Engineer: The target is the glutamine amidotransferase type-2 domain-containing protein of Synechococcus elongatus: MCELLGMSANTPTDLCFSFRGFSARGGRTGEHRDGWGCAFYLGDRLLRVRDPEPAAESPLADVFRKIPIRSKLALSHIRKATQGTIDRRNCHPFSQRLGDREWVFAHNGHIDFDLLRDRCPLGRYQPQGETDSEHLFCWILDRLTHLTEPQPEQVLPILRDLSDRFPSPSIVNFLLGDGRYLYAHCSTALAWVTRRYPFTRASLIDEDHAIDFSGCTSPSDVVSIIATRPLTQDEVWTVLKPGDLLVLAEGEVVAPSATHPIAIAS

The starting nanobody, numbered sequentially like the target, is: QVQLQESGGGLVQAGGSLRLSCAASGSDFSDAFMGWYRQAPGKQREFVAISALRFKAYAGSVKGRFTISRDNAKNTVYLQMNSLEPEDTAVYYCNVFINLKHYWGQGTQVTVSA

Modelled complex:
């Protein structure tokens, strides 16, 4: 399966440390050799990159490991192909405009396409590629298209409904961002950590590399990282349960919300 | 078909300047990432500078000394290298990323003498 990485921060923050560990899983410490992508909100603009080379070996990924691109909301995806061709149209993250914001989506999982088509008919938003992931993203946006500026209380019910629509064995781990809020849904694997004062040292799992965050932060900084699997060995990650749904904003988890796979009779 | 033509390398004394050029043809490059990498003898290829629509980035070792620029009408990316040091000696490669493909120039030698 694929892997996800997301960041929410209360001040423009680079993702170099976390992306260094994450991108190693894209062909060096992991088997995810079928491409990678990332998206960074830079003020009101979106920088999005999708590259079919393995993330661990990509010359372009090297930029994002080394160069501090500062953002308040970012996400990345490393791919192990299960559906679709290796084509830019099928690489995560996906993006589409809703209202005056660019929305981004990355999914780690698999949904039977016949089931998806039957339970999530599309309208205004249409996929450009072939993946179940893009179909799901389009359906979410269709449910929000009547809103000028969707807020978590409007978005969360739609995302909770997905747990009901796609219980096990469907795998629906995703990150969804609108530039302000980062929504995270777990079905099998997702974990998060919040970094705040007093800042400490962290060591990567995937490389012999560490950072002392106290040397590069201010006391008011808050940054949350969410990933399919923990990236560090000396931070305390919160592991999500199937059906868990989070909203992150300004570096904080601002709406912990639980969902559960629906029993058919409930 | 994408083709890249590099030029501008050579021998220069420390403290000197060179300007590298990479002219691209065979596609619409408006959405391309265009940049420079270098490889010194016995070392791995390393990132130097990159330019995209609204984005420029530089390796820490060259920031403040090197400047990347583009002429979109000519589909050409430039690397102005000032205050050159012997440690800048390498083969410099143009890289263009477009349509899900990386295209590489043949490389141009830059040699900085002490």
């Amino acid at each position: 399966m694929c892997e996800l990485l997301g960041m929410s921060a209360n001040t423009p923050t680079d993702l170099c440390f976390s992306f260094r560990g994450f991108s190693a899983r894209g062909g060096r410490t992991g088997e995810h050799r079928d491409g990678w992508g990332c998206a960074f909100y830079l003020g009101d603009r979106l920088l999005r990159v999708r590259d079919p080379e393995p993330a661990a070996e990509s010359p372009l990924a090297d930029v994002f490991r080394k160069i501090p691109i500062r953002s308040k909301l970012a996400l990345s995806h490393i791919r192990k192909a299960t559906q679709g061709t290796i084509d830019r149209r099928n690489c995560h993250p996906f993006s589409q405009r809703l209202g005056d914001r660019e929305w981004v989506f990355a999914h780690n999982g698999h949904i039977d396409f016949d089931l998806l088509r039957d339970r999530c008919p599309l309208g205004r938003y249409q996929p450009q590629g072939e993946t179940d992931s893009e179909h799901l993203f389009c359906w979410i946006l269709d449910r929000l298209t009547h809103l000028t500026e969707p807020q978590p209380e409007q978005v969360l019910p739609i995302l909770r409904d997905l747990s009901d629509r796609f219980p096990s064995p469907s795998i629906v781990n995703f990150l969804l961002g609108d530039g302000r809020y980062l929504y995270a849904h777990c079905s099998t694997a997702l974990a998060w950590v919040t970094r705040r004062y007093p800042f400490t040292r962290a060591s990567l799992i995937d490389e012999d590399h560490a950072i002392d965050f106290s040397g590069c932060t201010s006391p008011s900084d808050v940054v949350s990282i969410i990933a399919t699997r923990p990236l560090t060995q000396d931070e305390v990650w919160t592991v999500l349960k199937p059906g868990d749904l989070l909203v992150l904003a300004e570096g904080e988890v601002v709406a912990p919300s639980a969902t559960h796979p629906i029993a058919i009779a409930s | 078909q994408v083709q890249l033509q590099e030029s501008g390398g050579g021998l220069v004394q420390a403290g000197g300047s060179l300007r590298l050029s990479c002219a691209a043809s065979g596609s619409d490059f408006s959405d391309a990432f265009m940049g420079w990498y270098r490889q010194a003898p016995g070392k791995q290829r390393e990132f130097v500078a990159i330019s995209a629509l609204r984005f420029k980035a530089y390796a820490g070792s060259v920031k403040g000394r090197f400047t990347i620029s583009r002429d979109n009408a000519k589909n050409t990316v430039y690397l102005q290298m000032n205050s050159l040091e012997p440690e800048d000696t390498a083969v410099y490669y143009c890289n263009v990323f477009i349509n899900l493909k990386h295209y590489w120039g043949q490389g141009t030698q830059v040699t900085v003498s002490a």

Analyst: Every structure and binding outcome here is computed, and none is measured.

Engineer: I only have budget for substitutions that improve binding. Does F55Y in the binder's CDR2 qualify?

Analyst: It doesn't; predicted binding goes down. F55 rests against the target's L47 and I69, while the tyrosine design has no reliable placement. The added hydroxyl may suit that nonpolar patch poorly. The starting sequence remains our template.

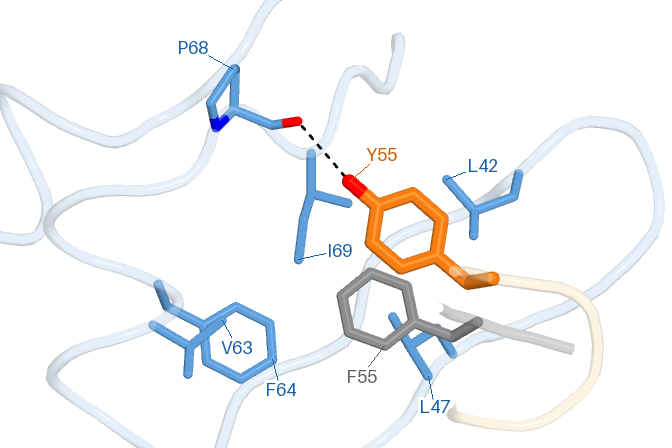
F55Y near target L47 and I69, with the old side chain gray, the new one orange and target residues blue. Throughout, dashed lines are the polar contacts of just the one model drawn; the discussion ignores those that don't recur across predictions.

Engineer: Tell me plainly whether F33H in CDR1 with L100I in CDR3 helps or harms.

Analyst: It harms predicted binding badly. In the template, F33 touches target V49 and L60, and L100 touches target P52, D87 and R88. The new design cannot be positioned with confidence. Histidine adds polarity and isoleucine branches nearer the backbone, but either could be responsible. We keep neither.

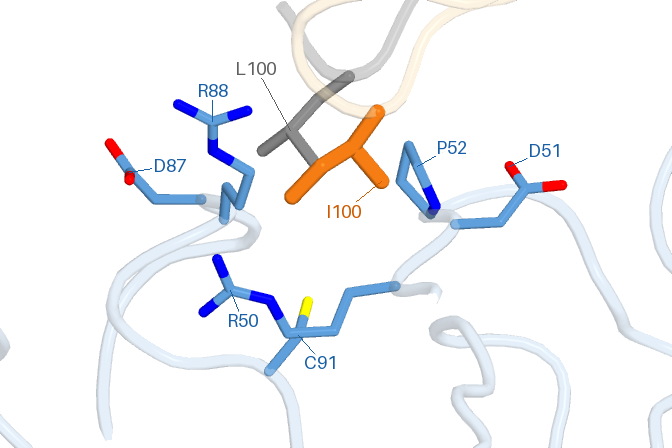
L100I laid onto the template's pose, near target P52, D87 and R88.

Engineer: If we introduce R54N in CDR2, should we expect improvement?

Analyst: No, expect no meaningful change. The binder's R54 sits near the target's R45, positive beside positive. Asparagine removes that charge but hardly reaches R45, so relieving repulsion alone seems insufficient. The template stands.

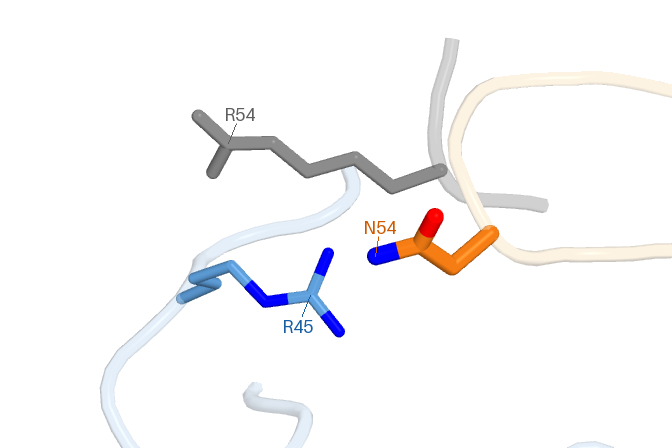
R54N beside target R45.

Engineer: How would you characterise the impact of L100Y on the bound state?

Analyst: The bound state is predicted to be stabilised. Tyrosine keeps leucine's contacts with target P52, D87 and R88 and adds R50, D51, I86 and C91. A broad ring with a polar tip plausibly suits this mix of charged and nonpolar residues. This design becomes the template.

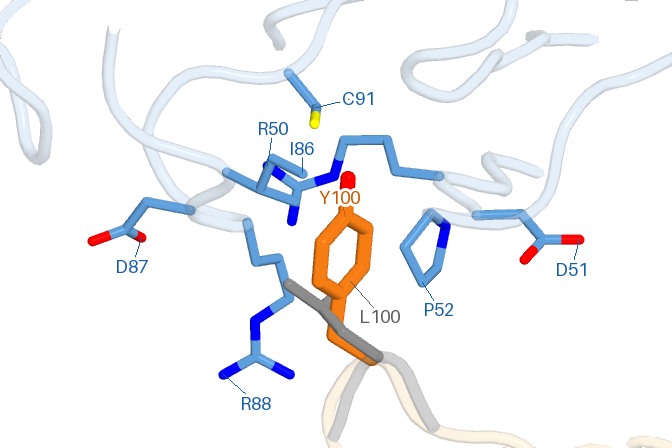
L100Y among target R50, D51, P52, I86, D87, R88 and C91.

Engineer: Does F55M with A57G, both in CDR2, earn a place in the budget?

Analyst: It does; predicted binding rises sharply. Methionine touches target I69, as phenylalanine does in the template. Glycine all but gives up alanine's contact with target I67, and the binder's R54 stops leaning on target R45. Contacts don't explain the gain. Less bulk may let the binder settle better, though I can't credit either substitution alone. Both enter the template.

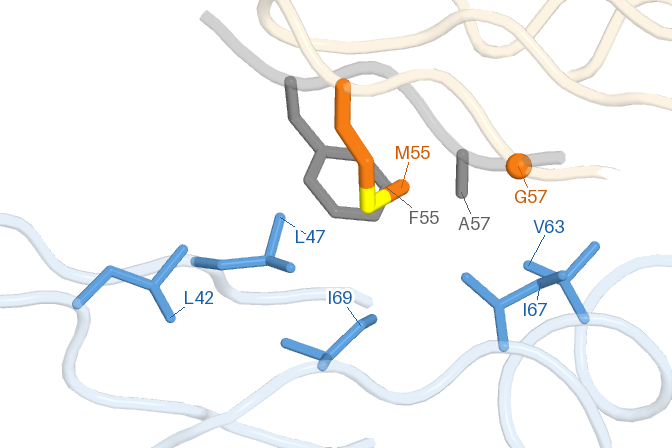
F55M and A57G near target L47, V63, I67 and I69.

Engineer: Does R54I help or harm?

Analyst: It helps, according to the prediction. In place of a like charge near target R45, isoleucine lies against both R45 and L42. Since asparagine also removes the charge without benefit, the added nonpolar contact is the likelier cause. I54 is carried forward.

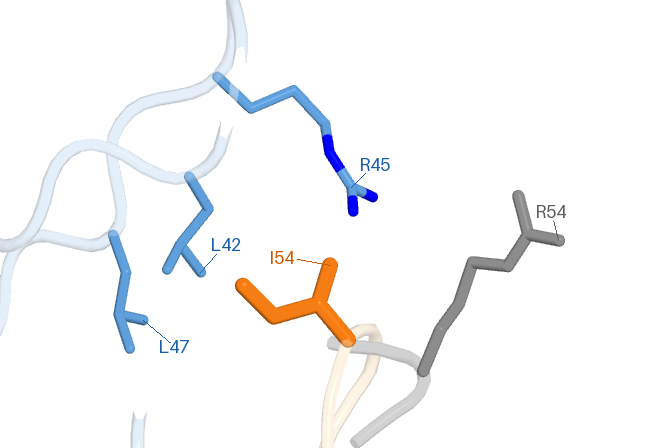
R54I near target L42, R45 and L47.

Engineer: Should we expect I54P to improve on that?

Analyst: No, expect a decline. Proline loses target L42 and only grazes R45. It is largely nonpolar too, but probably lacks the reach, and it may constrain the loop's backbone. Isoleucine stays.

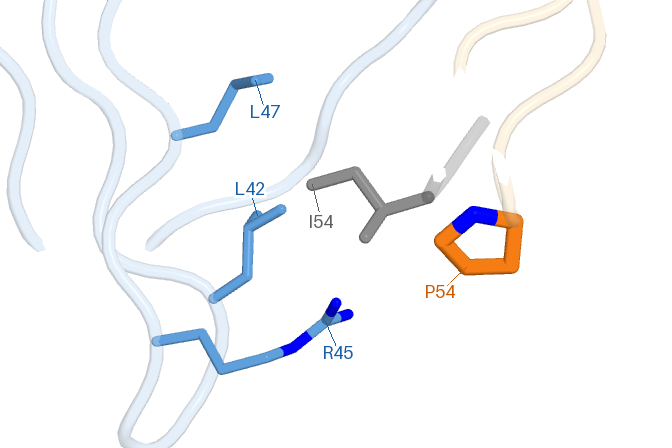
I54P near target L42, R45 and L47.

Engineer: What do G57R and Y100W together do to the bound state?

Analyst: They strongly destabilise it in the prediction. Where glycine scarcely meets target I67, arginine presses against it and hydrogen-bonds to the backbone of target P68. Tryptophan keeps tyrosine's partners, adding target I86, which tyrosine misses in this template, and a hydrogen bond to target R50's backbone. The binder's F33 and M55 also pick up target L47. These gains don't explain the decline; either larger side chain might strain the fit. Both are dropped.

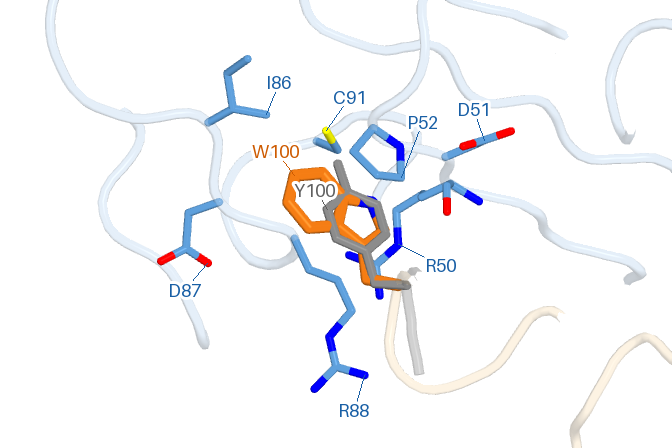
Y100W near target R50, D51, P52, I86 and R88.

Engineer: Would M55L, K56Y and Y58I, all in CDR2, qualify for the budget?

Analyst: They qualify; predicted binding goes up. Leucine keeps methionine's contact with target I69 but loses I67, while positions 56 and 58 just brush I67 before and after. Elsewhere, the binder's framework F47 gains contact and a backbone hydrogen bond with target D62, and I54 loses target L42. The benefit may come indirectly, from how the binder sits, and no single substitution can claim it. All three join the template.

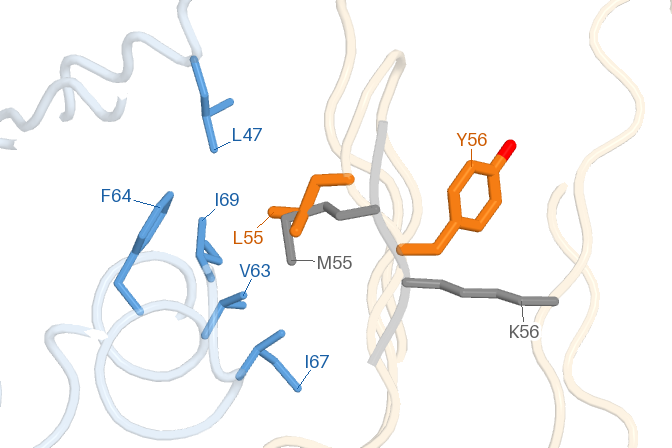
M55L and K56Y near target L47, V63, I67 and I69.

Engineer: Plainly, is G57V a help or a harm?

Analyst: A large predicted harm. Valine makes the contact with target I67 that glycine nearly lacks, and the binder's F33 gains target L47. But the binder's F47 loses target D62, hydrogen bond included, and I54 loses a contact it has with target L47. This substitution stands alone, and it suggests that bulk at 57 shifts the binder at the expense of other contacts. Glycine stays.

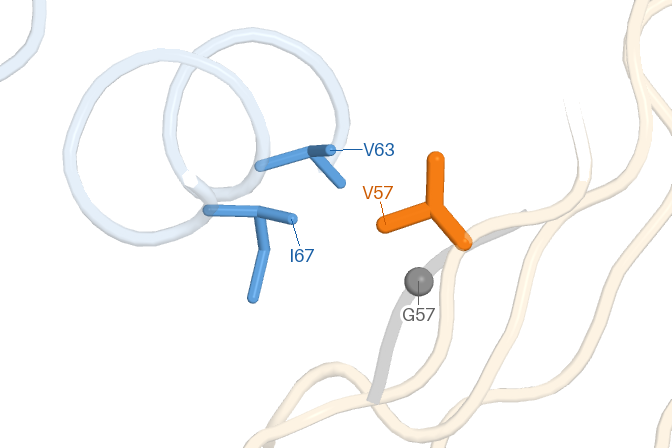
G57V beside target V63 and I67.

Engineer: If we introduce G57F with Y100I, should the binder improve?

Analyst: No, expect a steep decline. Phenylalanine reaches target V63, I67 and I69, yet the binder's F47 again loses D62, and its I50 loses V63. Isoleucine at 100 retains only target P52 and R88 from tyrosine's broad footprint. Crowding at 57 and thinner coverage at 100 could both contribute. The template is unchanged.

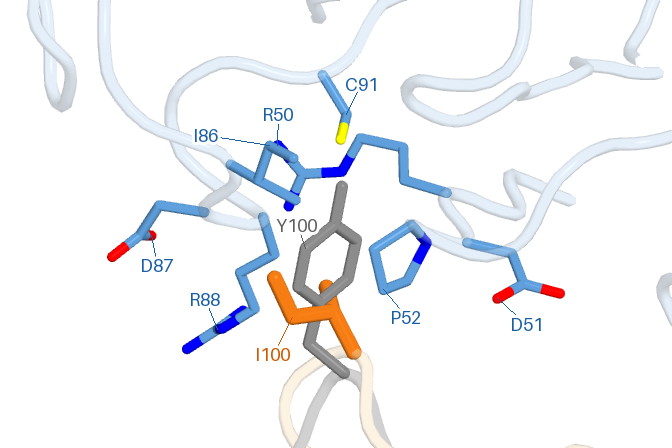
Y100I near target R50, D51, P52, D87 and R88.

Engineer: How would you characterise the effect of I50Y in CDR2?

Analyst: The modelled bound state is greatly destabilised. Isoleucine touches target V63, and tyrosine touches both V63 and L60 on the same helix. However, the binder's F47 loses V63 and its hydrogen bond to D62, while I54 loses target L47. The ring is probably too large to fit without displacing its neighbours. We keep I50.

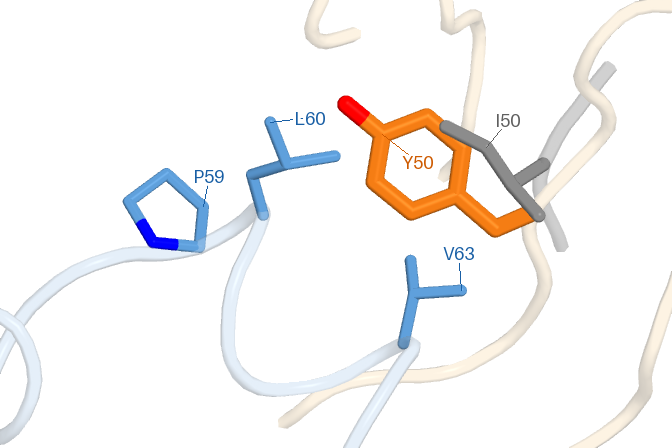
I50Y near target P59, L60 and V63.

Engineer: Can I justify spending on L55I and Y56I together with F97K in CDR3?

Analyst: You can't; predicted binding falls a long way. In the template, L55 meets target I69, Y56 skims I67, and F97 lies against D51, P52 and L60. This design yields no trustworthy pose. Putting a charge where a ring covers proline and leucine is a plausible cause, but the other two substitutions can't be cleared. None is kept.

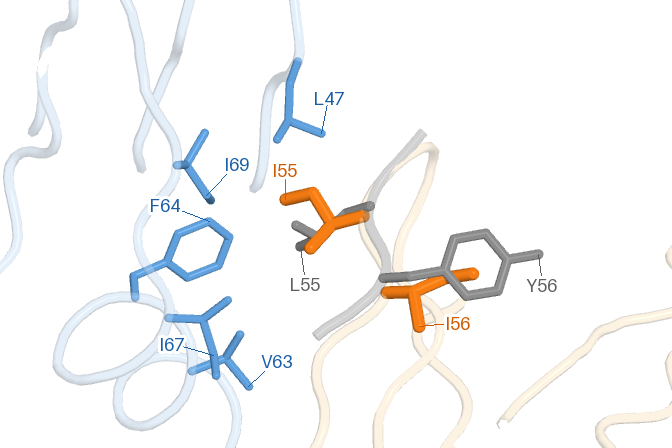
L55I and Y56I near target L47, I67 and I69.

Engineer: Does F33N help or harm?

Analyst: It is predicted to harm severely. Phenylalanine covers target V49 and L60, and with asparagine the binder's position becomes uncertain. A small polar amide probably cannot replace that hydrophobic contact, which also fits the earlier design carrying histidine here. F33 stays.

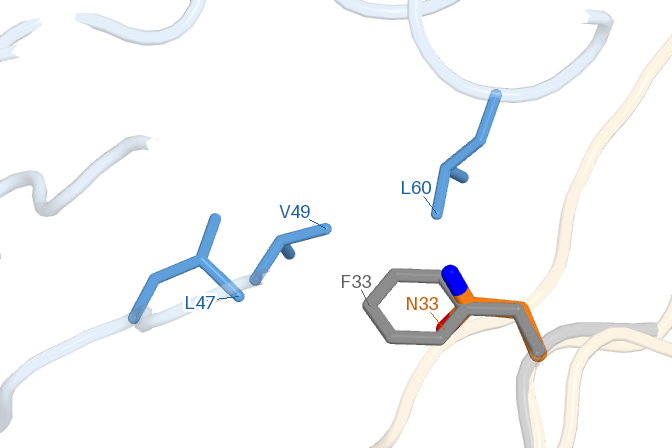
F33N laid onto the template's pose, near target L47, V49 and L60.

Engineer: Which design is best overall?

Analyst: The current template, carrying R54I, F55L, K56Y, A57G, Y58I and L100Y. It has a confidently modelled interface and is predicted to bind far better than the start. Its sequence is: QVQLQESGGGLVQAGGSLRLSCAASGSDFSDAFMGWYRQAPGKQREFVAISALILYGIAGSVKGRFTISRDNAKNTVYLQMNSLEPEDTAVYYCNVFINYKHYWGQGTQVTVSA

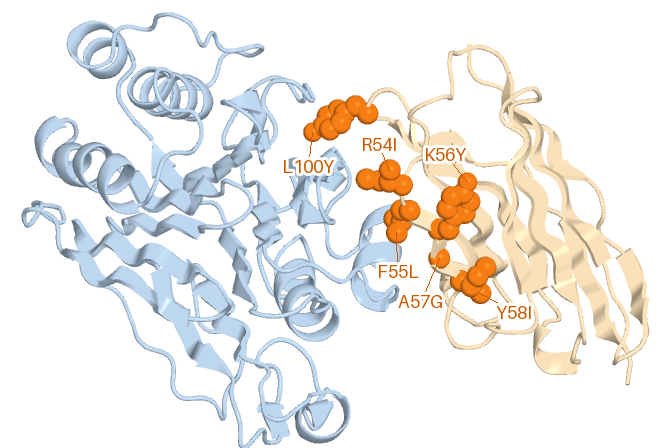
The final complex, with the target pale blue, the binder pale orange and side chains that differ from the start as orange spheres.

Engineer: So what does this target want from a binder?

Analyst: The predictions favor nonpolar side chains of fitting size over its helix and adjoining strands. That means phenylalanine at binder position 33 on target V49 and L60, a compact isoleucine at 50 on V63, and leucine or methionine at 55 on I69. Position 54 does best with a nonpolar side chain that reaches target R45 and a nearby leucine. Position 57 does best as glycine, and 100 as tyrosine, spanning target R50 to P52, I86 to R88, and C91.

They also favor retaining the supporting contacts, though these residues are never varied singly. The binder's F97 covers target D51, P52 and L60, and its H102 hydrogen-bonds to D51. In the framework, Y37 and W104 meet target P59, F47 lies along target D62, V63, K66 and I67, and the binder's own R45 hydrogen-bonds to the backbone of target E57.

They disfavor polar replacements at binder positions 33 and 55, proline at 54, and extra bulk at 50 or 57. Designs with lysine at 97, or isoleucine or tryptophan at 100, also fare badly, though always alongside other substitutions. A new contact at one position can come with losses elsewhere, so judge each substitution across the whole interface.